Nanobody designs against small nuclear ribonucleoprotein E

An arginine stands out on one strand of small nuclear ribonucleoprotein E, offering a binder a positive charge, a long side chain to lie against and a backbone open to hydrogen bonding. The rest of the site takes in largely hydrophobic strands, an acidic turn and part of a helix. All structures and outcomes described here come from computation, and none has been measured.

Target sequence: MSGRQQRVMVQPINVIFRHLQQKSKAIIWLYDNVEMRIHGRIIGFDEFMNVVVDEAEEVYAKDSKPRRSVGRILLKGDNITLIQPAQ

Starting nanobody: EVQLVESGGGVVQPGGSLRLSCAASGFTFRIVMMYWYRQAAGIERELIASIFNTGFPYYVDSVKGRFTISRDNSENTMYLQMNSLRAEDTGLYYCAADKPSSPGSGVLDEYWGQGTLVTVSS

Predicted complex (target, then binder):
């Protein structure tokens, strides 16, 4: 990977959240950190795509670092590139 | 210190209505995210609705269309209007709040009330 995160269109959060509430944790990709993703349960969001993630973990690409539990965190919508279900 | 106090629980028949309140103190209410959870016997506590500091609400499918979450920042109070109640809505209802651990931090400290009991029975 280059040192830059590839930008993708952020999907409407309400569509993604509806699919995730029934099943599993989400994987959240960040604009500012291509090496790390947040795994956790989305428990709240607003119309600006700010989200609260519960049971959050920092998960690093290629196992470059151990996972780190960070509890409950707020992610700002402008730092989120993609939200996907963890299958 | 931070306190969350639920009220409004009680016994109602199926199809009835209840309005829960959560009075908050000890923090700046308008900037925190607030939640309602419920816990039925033998089941883990489950999120049922959330409301962001902007007033934006979210509901799980099982209560959507029947429950309405709201907040009154002038009264430091969150509400849950519960309509068309069903037996499966029976449980202990908890108010919860997320407060930033420090200014500008993305890390949140969780605060919980003690719960108010809702019983829906014939």
């Amino acid at each position: 990977m280059s040192g830059r995160q590839q930008r993708v269109m952020v999907q409407p959060i309400n569509v993604i959240f509806r699919h995730l509430q029934q099943k599993s944790k989400a994987i959240i990709w960040l604009y500012d950190n291509v090496e790390m993703r947040i795994h956790g349960r989305i428990i709240g969001f607003d119309e600006f795509m700010n989200v609260v993630v519960d049971e959050a973990e920092e998960v690093y690409a290629k196992d470059s670092k151990p996972r780190r539990s960070v509890g409950r965190i707020l992610l700002k919508g402008d730092n989120i590139t993609l939200i996907q279900p963890a299958q | 210190e931070v306190q969350l106090v639920e009220s409004g629980g009680g016994v109602v028949q199926p199809g009835g209505s209840l309005r829960l309140s959560c009075a908050a103190s000890g923090f700046t209410f308008r900037i925190v995210m607030m939640y309602w959870y419920r816990q039925a016997a033998g089941i883990e506590r489950e999120l049922i609705a959330s409301i962001f500091n902007t007033g934006f609400p979210y509901y799980v499918d099982s209560v959507k269309g029947r429950f309405t979450i709201s907040r009154d920042n002038s009264e430091n109070t969150m509400y849950l209007q519960m309509n068309s109640l069903r037996a499966e809505d029976t449980g202990l209802y908890y108010c919860a709040a997320d407060k930033p651990s420090s200014p500008g931090s993305g890390v949140l400290d969780e605060y919980w009330g003690q719960g108010t009991l809702v019983t829906v029975s014939s």

Residues are numbered sequentially along each chain, without an antibody numbering scheme. At the start, the target's Arg72 forms salt bridges with Asp98 and Glu110 of the nanobody's CDR3, while CDR2 covers the target from Gly44 to Glu47. Each design is made from and compared with the parent, meaning the best design so far, and its changes are kept only if it improves on that parent.

Design 1, Tyr58Phe + Val107Trp + Leu108Glu, is predicted to be very harmful. In the parent, Tyr58 rests on target Phe17 and Phe45, Val107 only grazes the target, and Leu108 lies among target Val52, Arg72, Ile73 and Leu74. The variant has no reliable placement. Putting a charge in that mostly hydrophobic spot is a likely cause, though the changes cannot be separated.

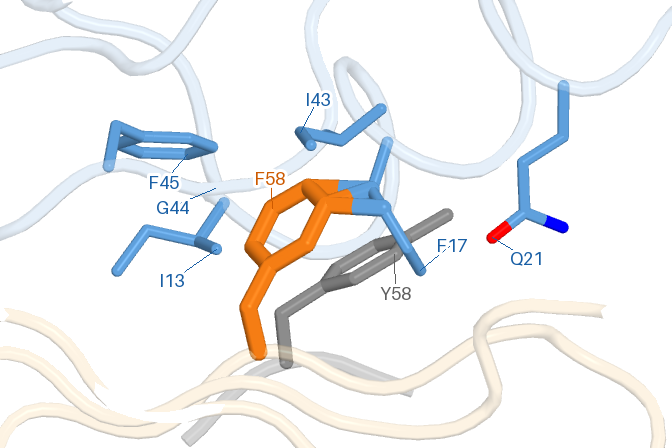
Tyr58Phe near target Phe17, Gln21 and Phe45, with the old side chain in gray, the new one in orange and target residues in blue. Dashes in these pictures mark polar contacts in a single prediction; the description keeps to bonds found in a majority of the models.

Design 2, Phe52Thr + Tyr58Trp, is also predicted to be very harmful. The binder's Phe52 had spread across target Gly44, Phe45, Asp46, Val52 and Leu74. Threonine covers much less surface, and tryptophan may crowd target Phe17 and Phe45. Either could explain why no convincing complex emerges.

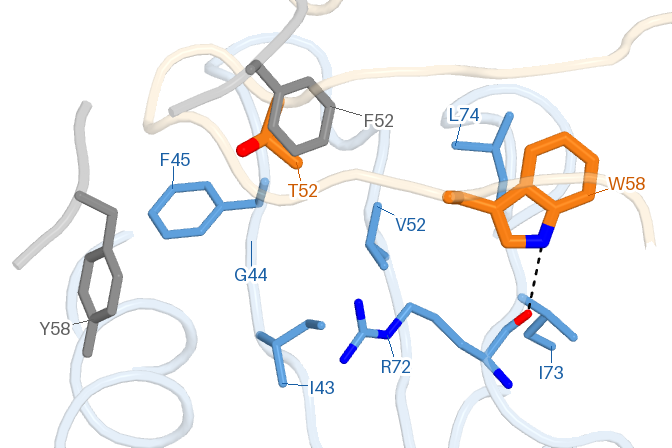
Phe52Thr + Tyr58Trp, with target Gly44, Phe45, Val52 and Leu74.

For design 3, Ser50Asn + Thr54Ile + Glu110Ala, the predicted effect is strongly harmful. Binder Ser50 and Thr54 had only brushed the target, whereas Glu110 paired with target Arg72. Alanine cannot keep that salt bridge, and the larger CDR2 side chains may fit poorly, but the new arrangement is too uncertain to tell.

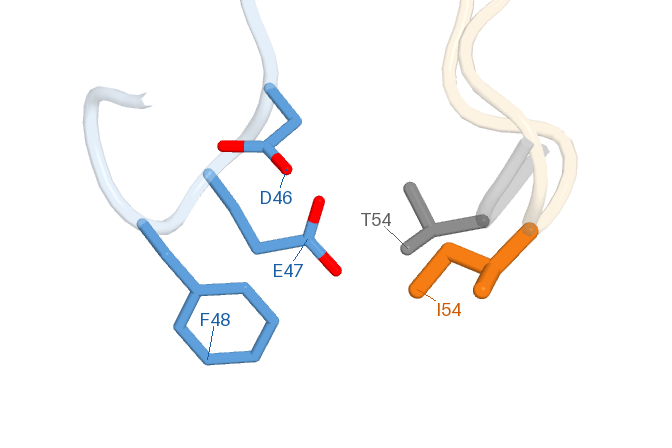
Thr54Ile, overlaid on the parent's pose, beside target Asp46, Glu47 and Phe48.

Met33Leu + Phe52Ser, design 4, is predicted to be harmful. The parent's Met33 and Phe52 both touch target Val52. Leucine keeps the hydrophobic character of methionine, but serine gives up the ring's broad contact, which may be why this variant finds no dependable position.

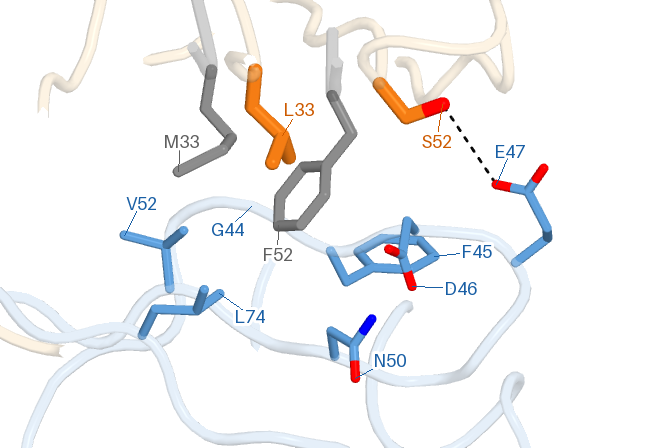
Met33Leu + Phe52Ser near target Gly44, Phe45, Asp46 and Val52.

Design 5 carries Tyr35Glu + Asp98Gln + Gly106Ile and is predicted to be very harmful. Binder Tyr35 had leaned on target Ile43, Asp98 had paired with target Arg72, and Gly106 had made a backbone hydrogen bond to target Leu74. The new contacts are unresolved. A charge beside a hydrophobic residue and a lost salt bridge are both plausible costs.

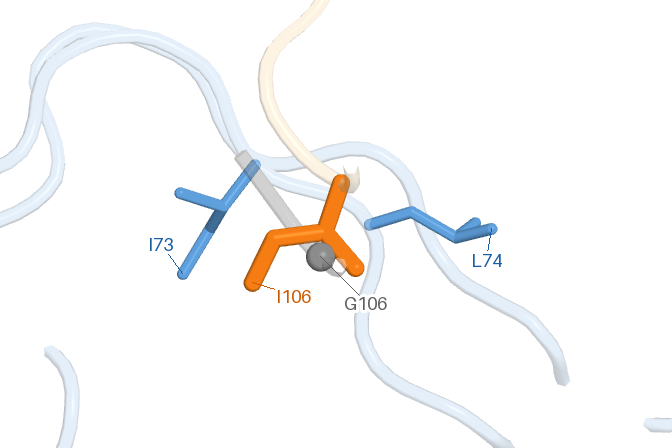
Gly106Ile beside target Ile73 and Leu74.

In design 6, Asp98Gly + Gly106Arg is predicted to be severely harmful. The binder loses an acidic partner for target Arg72 and gains a positive charge near target Leu74, on the same strand. Weaker attraction and added repulsion would make sense, although there is no trustworthy complex in which to check.

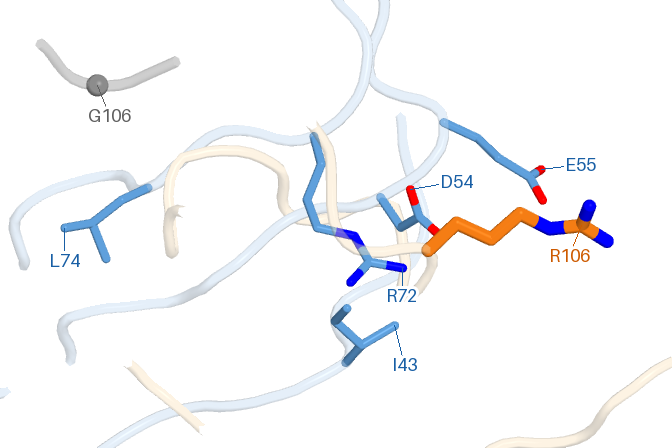
Gly106Arg, overlaid on the parent's pose, with target Asp54, Arg72 and Leu74.

Design 7, Met33Leu + Gly106Leu, is predicted to be very helpful. Binder Leu106 keeps the backbone hydrogen bond to target Leu74 and now lays a side chain against it, which glycine could not do. In CDR1, Leu33 reaches target Gly44 as well as Val52. Binder Val32 and Thr54 also gain contact with target Leu74 and Phe48 respectively, while some contacts lapse, including that of binder Tyr58 with target Phe45. Fuller coverage of the hydrophobic strands probably explains the gain, which belongs to the pair of changes. This design becomes the parent.

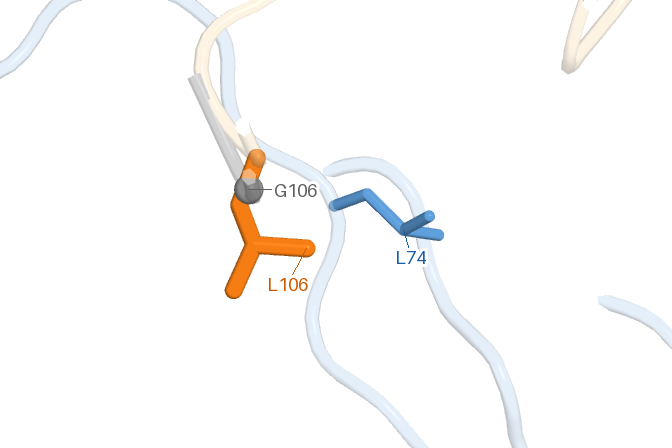
Gly106Leu beside target Leu74.

Design 8, Pro100Arg + Val107Leu, is predicted to be harmful. In CDR3, Arg100 only just reaches target Leu74, and Leu107 skims target Val70, Arg72 and Ile73 as valine did. The cost seems indirect: binder Leu106 stops packing against target Leu74, and binder Thr54 loses its hydrogen bond to target Glu47 and its contact with Phe48.

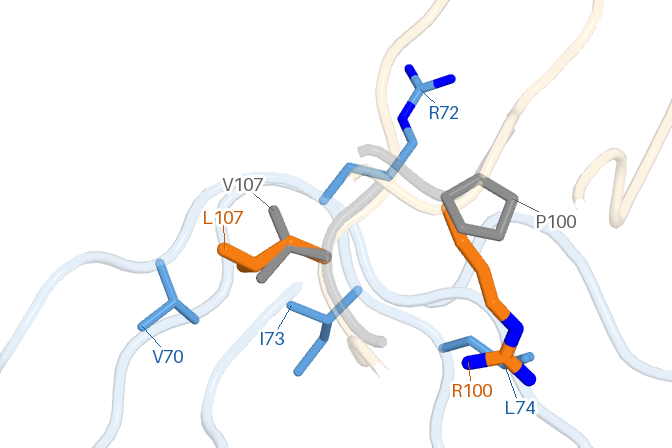
Pro100Arg + Val107Leu, with target Val70, Arg72, Ile73 and Leu74.

Thr54Tyr + Phe56Tyr, in design 9, is predicted to be highly harmful. Both positions face the target's acidic turn, where binder Thr54 hydrogen bonds to Glu47 and binder Phe56 lies along Phe45, Asp46 and Glu47. The variant cannot be placed reliably, perhaps because tyrosine is too long to make threonine's close hydrogen bond.

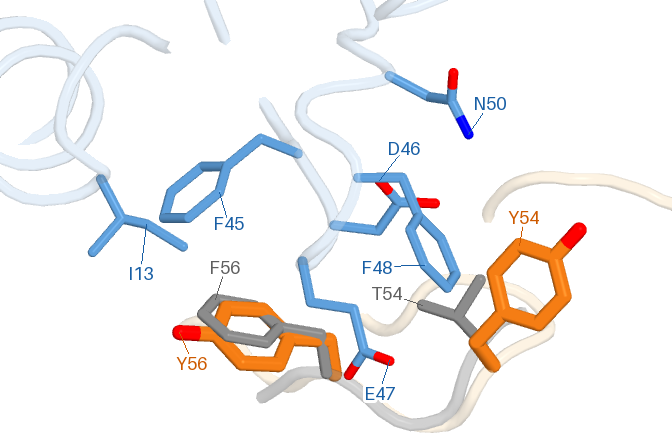
Thr54Tyr + Phe56Tyr near target Phe45, Asp46, Glu47 and Phe48.

Design 10 combines Val32Leu + Phe56His + Tyr58Leu, with a predicted effect that is very harmful. In the parent, Val32 meets target Leu74, Phe56 covers the turn, and Tyr58 sits against target Phe17 and Leu20 on the helix. Making one ring more polar and removing the other may loosen CDR2, but the resulting geometry is uncertain.

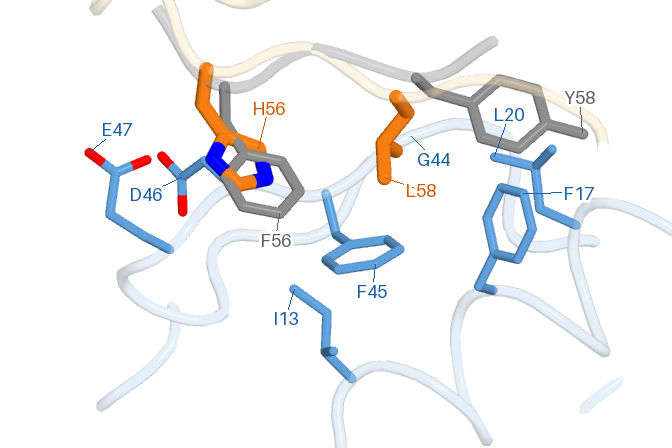
Phe56His + Tyr58Leu, with target Phe17, Leu20, Phe45 and Glu47.

Design 11, Phe56His + Glu110Trp, is likewise predicted to be very harmful. Histidine offers target Phe45 and the turn a smaller, more polar ring, and tryptophan cannot replace the salt bridge to target Arg72. With no settled complex, either change could be responsible.

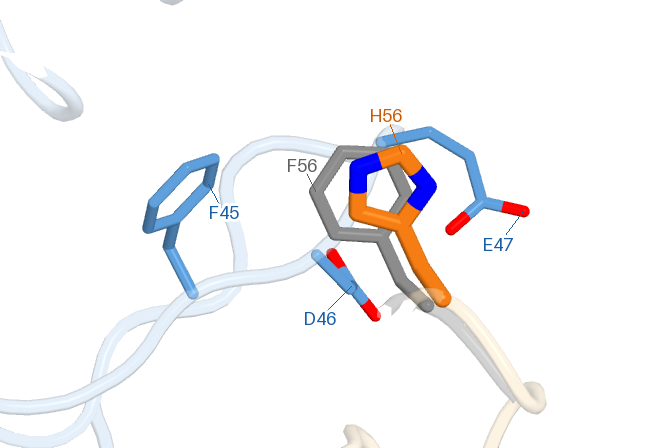
Phe56His, overlaid on the parent's pose, beside target Phe45, Asp46 and Glu47.

Asn53Ser + Ser101Val + Val107Leu, design 12, is predicted to be strongly harmful. Binder Asn53 and Ser101 had no lasting contact with the target, and Val107 had only a glancing one, yet the variant lacks a clear binding position. The contacts do not explain this result.

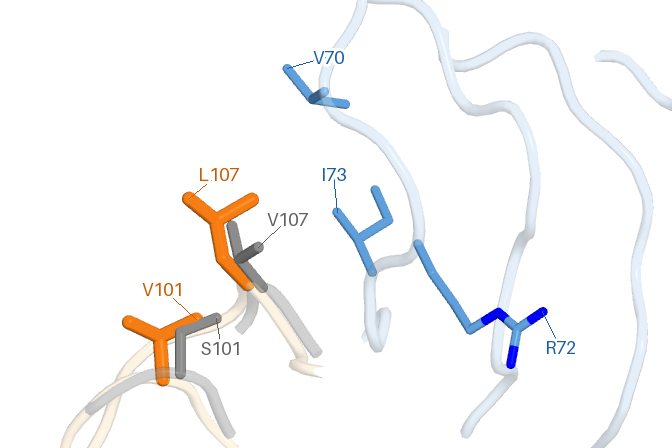
Ser101Val + Val107Leu, with target Val70, Arg72 and Ile73.

In design 13, Tyr35Leu + Phe52Gly + Tyr58Phe is predicted to be very harmful. The nanobody sits differently, with the changed residues near the target's helix. Binder Gly52 merely brushes target Phe17 and Gln21, and binder Phe58 rests on target Gln21 and Gln22. Removing the ring at 52 with no side chain in its place may release CDR2 from the strands.

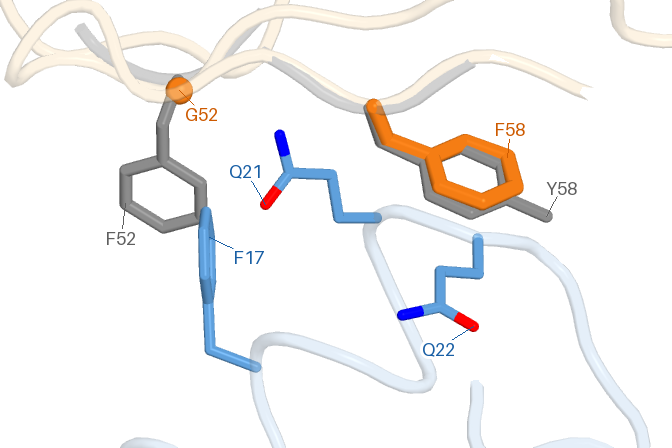
Phe52Gly + Tyr58Phe, with the parent overlaid on the variant's pose, near target Phe17, Gln21 and Gln22.

Design 14, Phe29Ser + Phe52Ser + Pro100Arg, is predicted to be helpful. Binder Ser52 gives up the ring's wide footprint but stays against target Asp46 and hydrogen bonds to Glu47, a natural partner for a hydroxyl. Binder Leu33 and Tyr58 both gain contact with target Phe45, though Val32 and Thr54 no longer pack against target Leu74 and Phe48. Binder Ser29 and Arg100 make no steady contact, so Ser52 is the likeliest contributor, without being isolated. Phe52Ser was also part of the predicted loss in design 4, which suggests that it depends on its company, possibly Leu106. All three changes pass into the new parent.

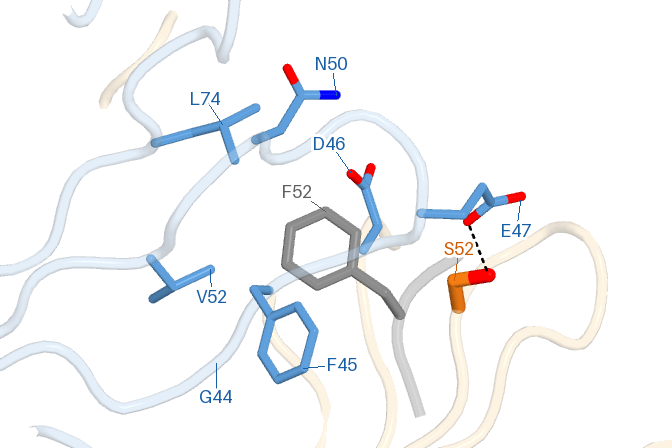
Phe52Ser near target Phe45, Asp46, Glu47 and Val52.

Design 15, Leu33Lys + Ser52Ile, is predicted to be very harmful. Lysine brings a charge to where leucine lay against target Gly44 and Phe45, and isoleucine has no hydroxyl for target Glu47. No reliable complex results, and both mismatches may contribute.

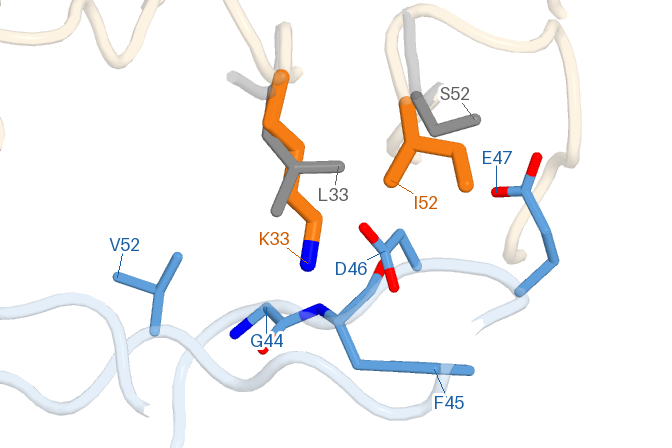
Leu33Lys + Ser52Ile, overlaid on the parent's pose, with target Gly44, Phe45, Asp46 and Glu47.

For design 16, Val32Met + Asp98Val, the predicted effect is severely harmful. The parent's Val32 is only in light contact with target Leu74, while its Asp98 forms a salt bridge with target Arg72. Losing that charge pair is the simpler explanation, though the variant's own contacts cannot be established.

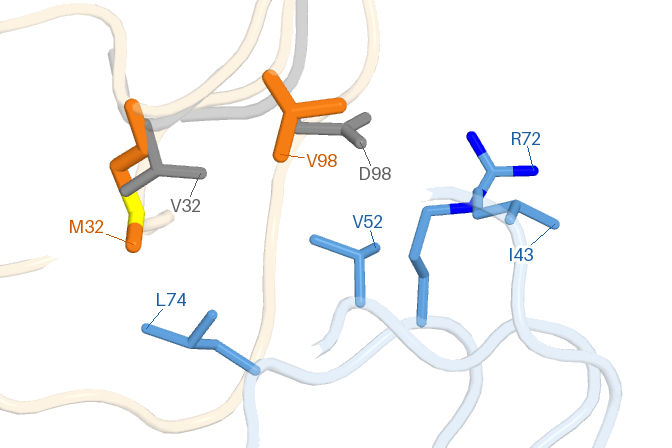
Val32Met + Asp98Val, with target Ile43, Val52, Arg72 and Leu74.

Ser52Phe + Asp98Leu + Val107Arg, design 17, is predicted to be very harmful. Binder Phe52 regains its broad contact but loses serine's bond to target Glu47. Binder Leu33 comes away from target Gly44 and Phe45, and binder Tyr58 also leaves Phe45. In CDR3, Leu98 still touches target Arg72 but cannot pair with its charge. A new hydrogen bond from binder Arg107 to the backbone of target Val70 apparently does not make up for these losses.

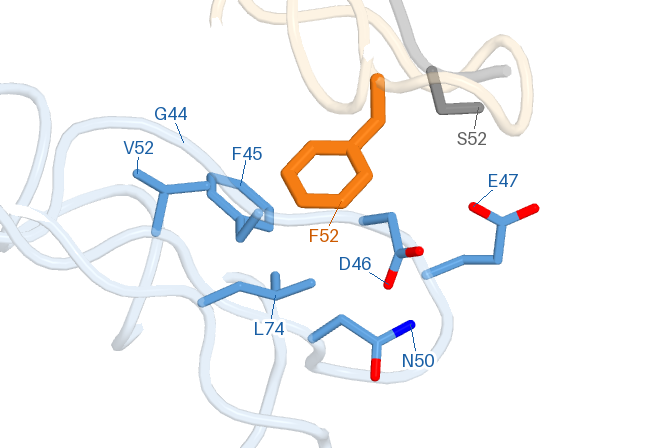
Ser52Phe near target Gly44, Phe45, Asp46 and Glu47.

Design 18, Ser52Phe + Leu106Gly, is predicted to be strongly harmful. Binder Gly106 keeps the backbone hydrogen bond to target Leu74 but loses leucine's packing against Leu74 and Lys76. The ring at binder position 52 again replaces the bond to target Glu47, and binder Leu33 again parts from target Phe45. This supports the value of Ser52 and Leu106 together, without separating them.

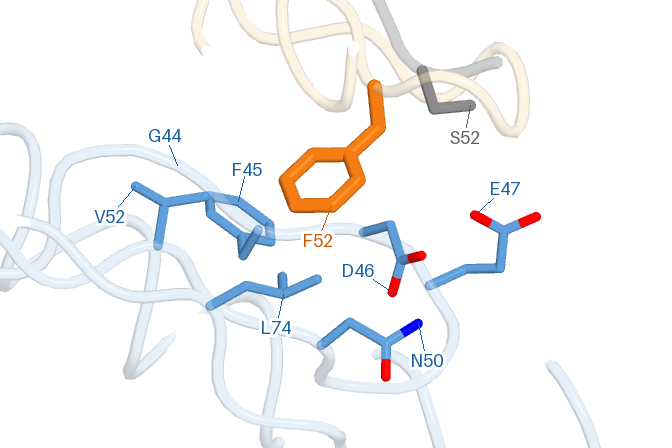
Ser52Phe, with target Phe45, Glu47, Val52 and Leu74.

The best design overall is design 14, which carries Phe29Ser + Met33Leu + Phe52Ser + Pro100Arg + Gly106Leu. It is predicted to be a large improvement on the starting nanobody, and its interface is modelled with confidence.

Final nanobody: EVQLVESGGGVVQPGGSLRLSCAASGFTSRIVLMYWYRQAAGIERELIASISNTGFPYYVDSVKGRFTISRDNSENTMYLQMNSLRAEDTGLYYCAADKRSSPGSLVLDEYWGQGTLVTVSS

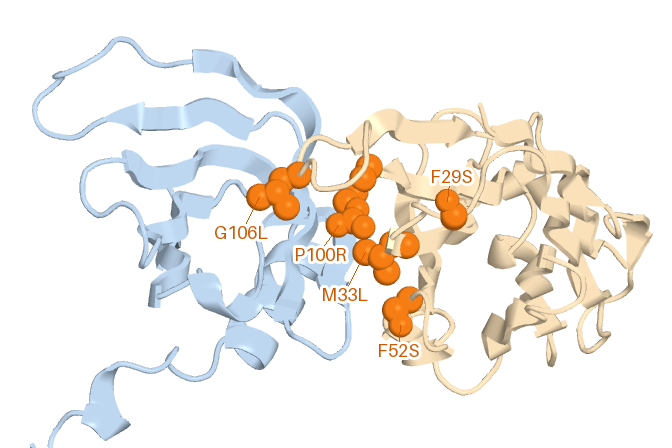
The whole final complex, with the target in pale blue, the binder in pale orange and the side chains that differ from the start as orange spheres.

The predictions favor a binder that holds the target's Arg72 strand through charge, backbone hydrogen bonds and hydrophobic packing. Acidic side chains at binder positions 98 and 110 pair with the arginine, even though Glu110 lies near the like charge of target Asp54. Leucines at binder positions 106 and 108 bond to the backbone of target Leu74 and Arg72 and cover the nonpolar surface nearby.

Across the rest of the site, they favor a leucine at binder position 33 against target Gly44 and Phe45, and small hydroxyl side chains at 52 and 54 to hydrogen bond with target Glu47. The serine at 52 is favored only in a design that also has Leu106, Ser29 and Arg100. Aromatic residues complete the interface, with binder Phe56 over the turn and Tyr58 against the helix, where it hydrogen bonds to target Gln21.

The predictions argue against removing either acid beside target Arg72, putting a charge at binder position 33, 106 or 108, enlarging 54, or replacing the rings at 56 and 58. Every design carried more than one change, so these preferences for single positions remain inferences.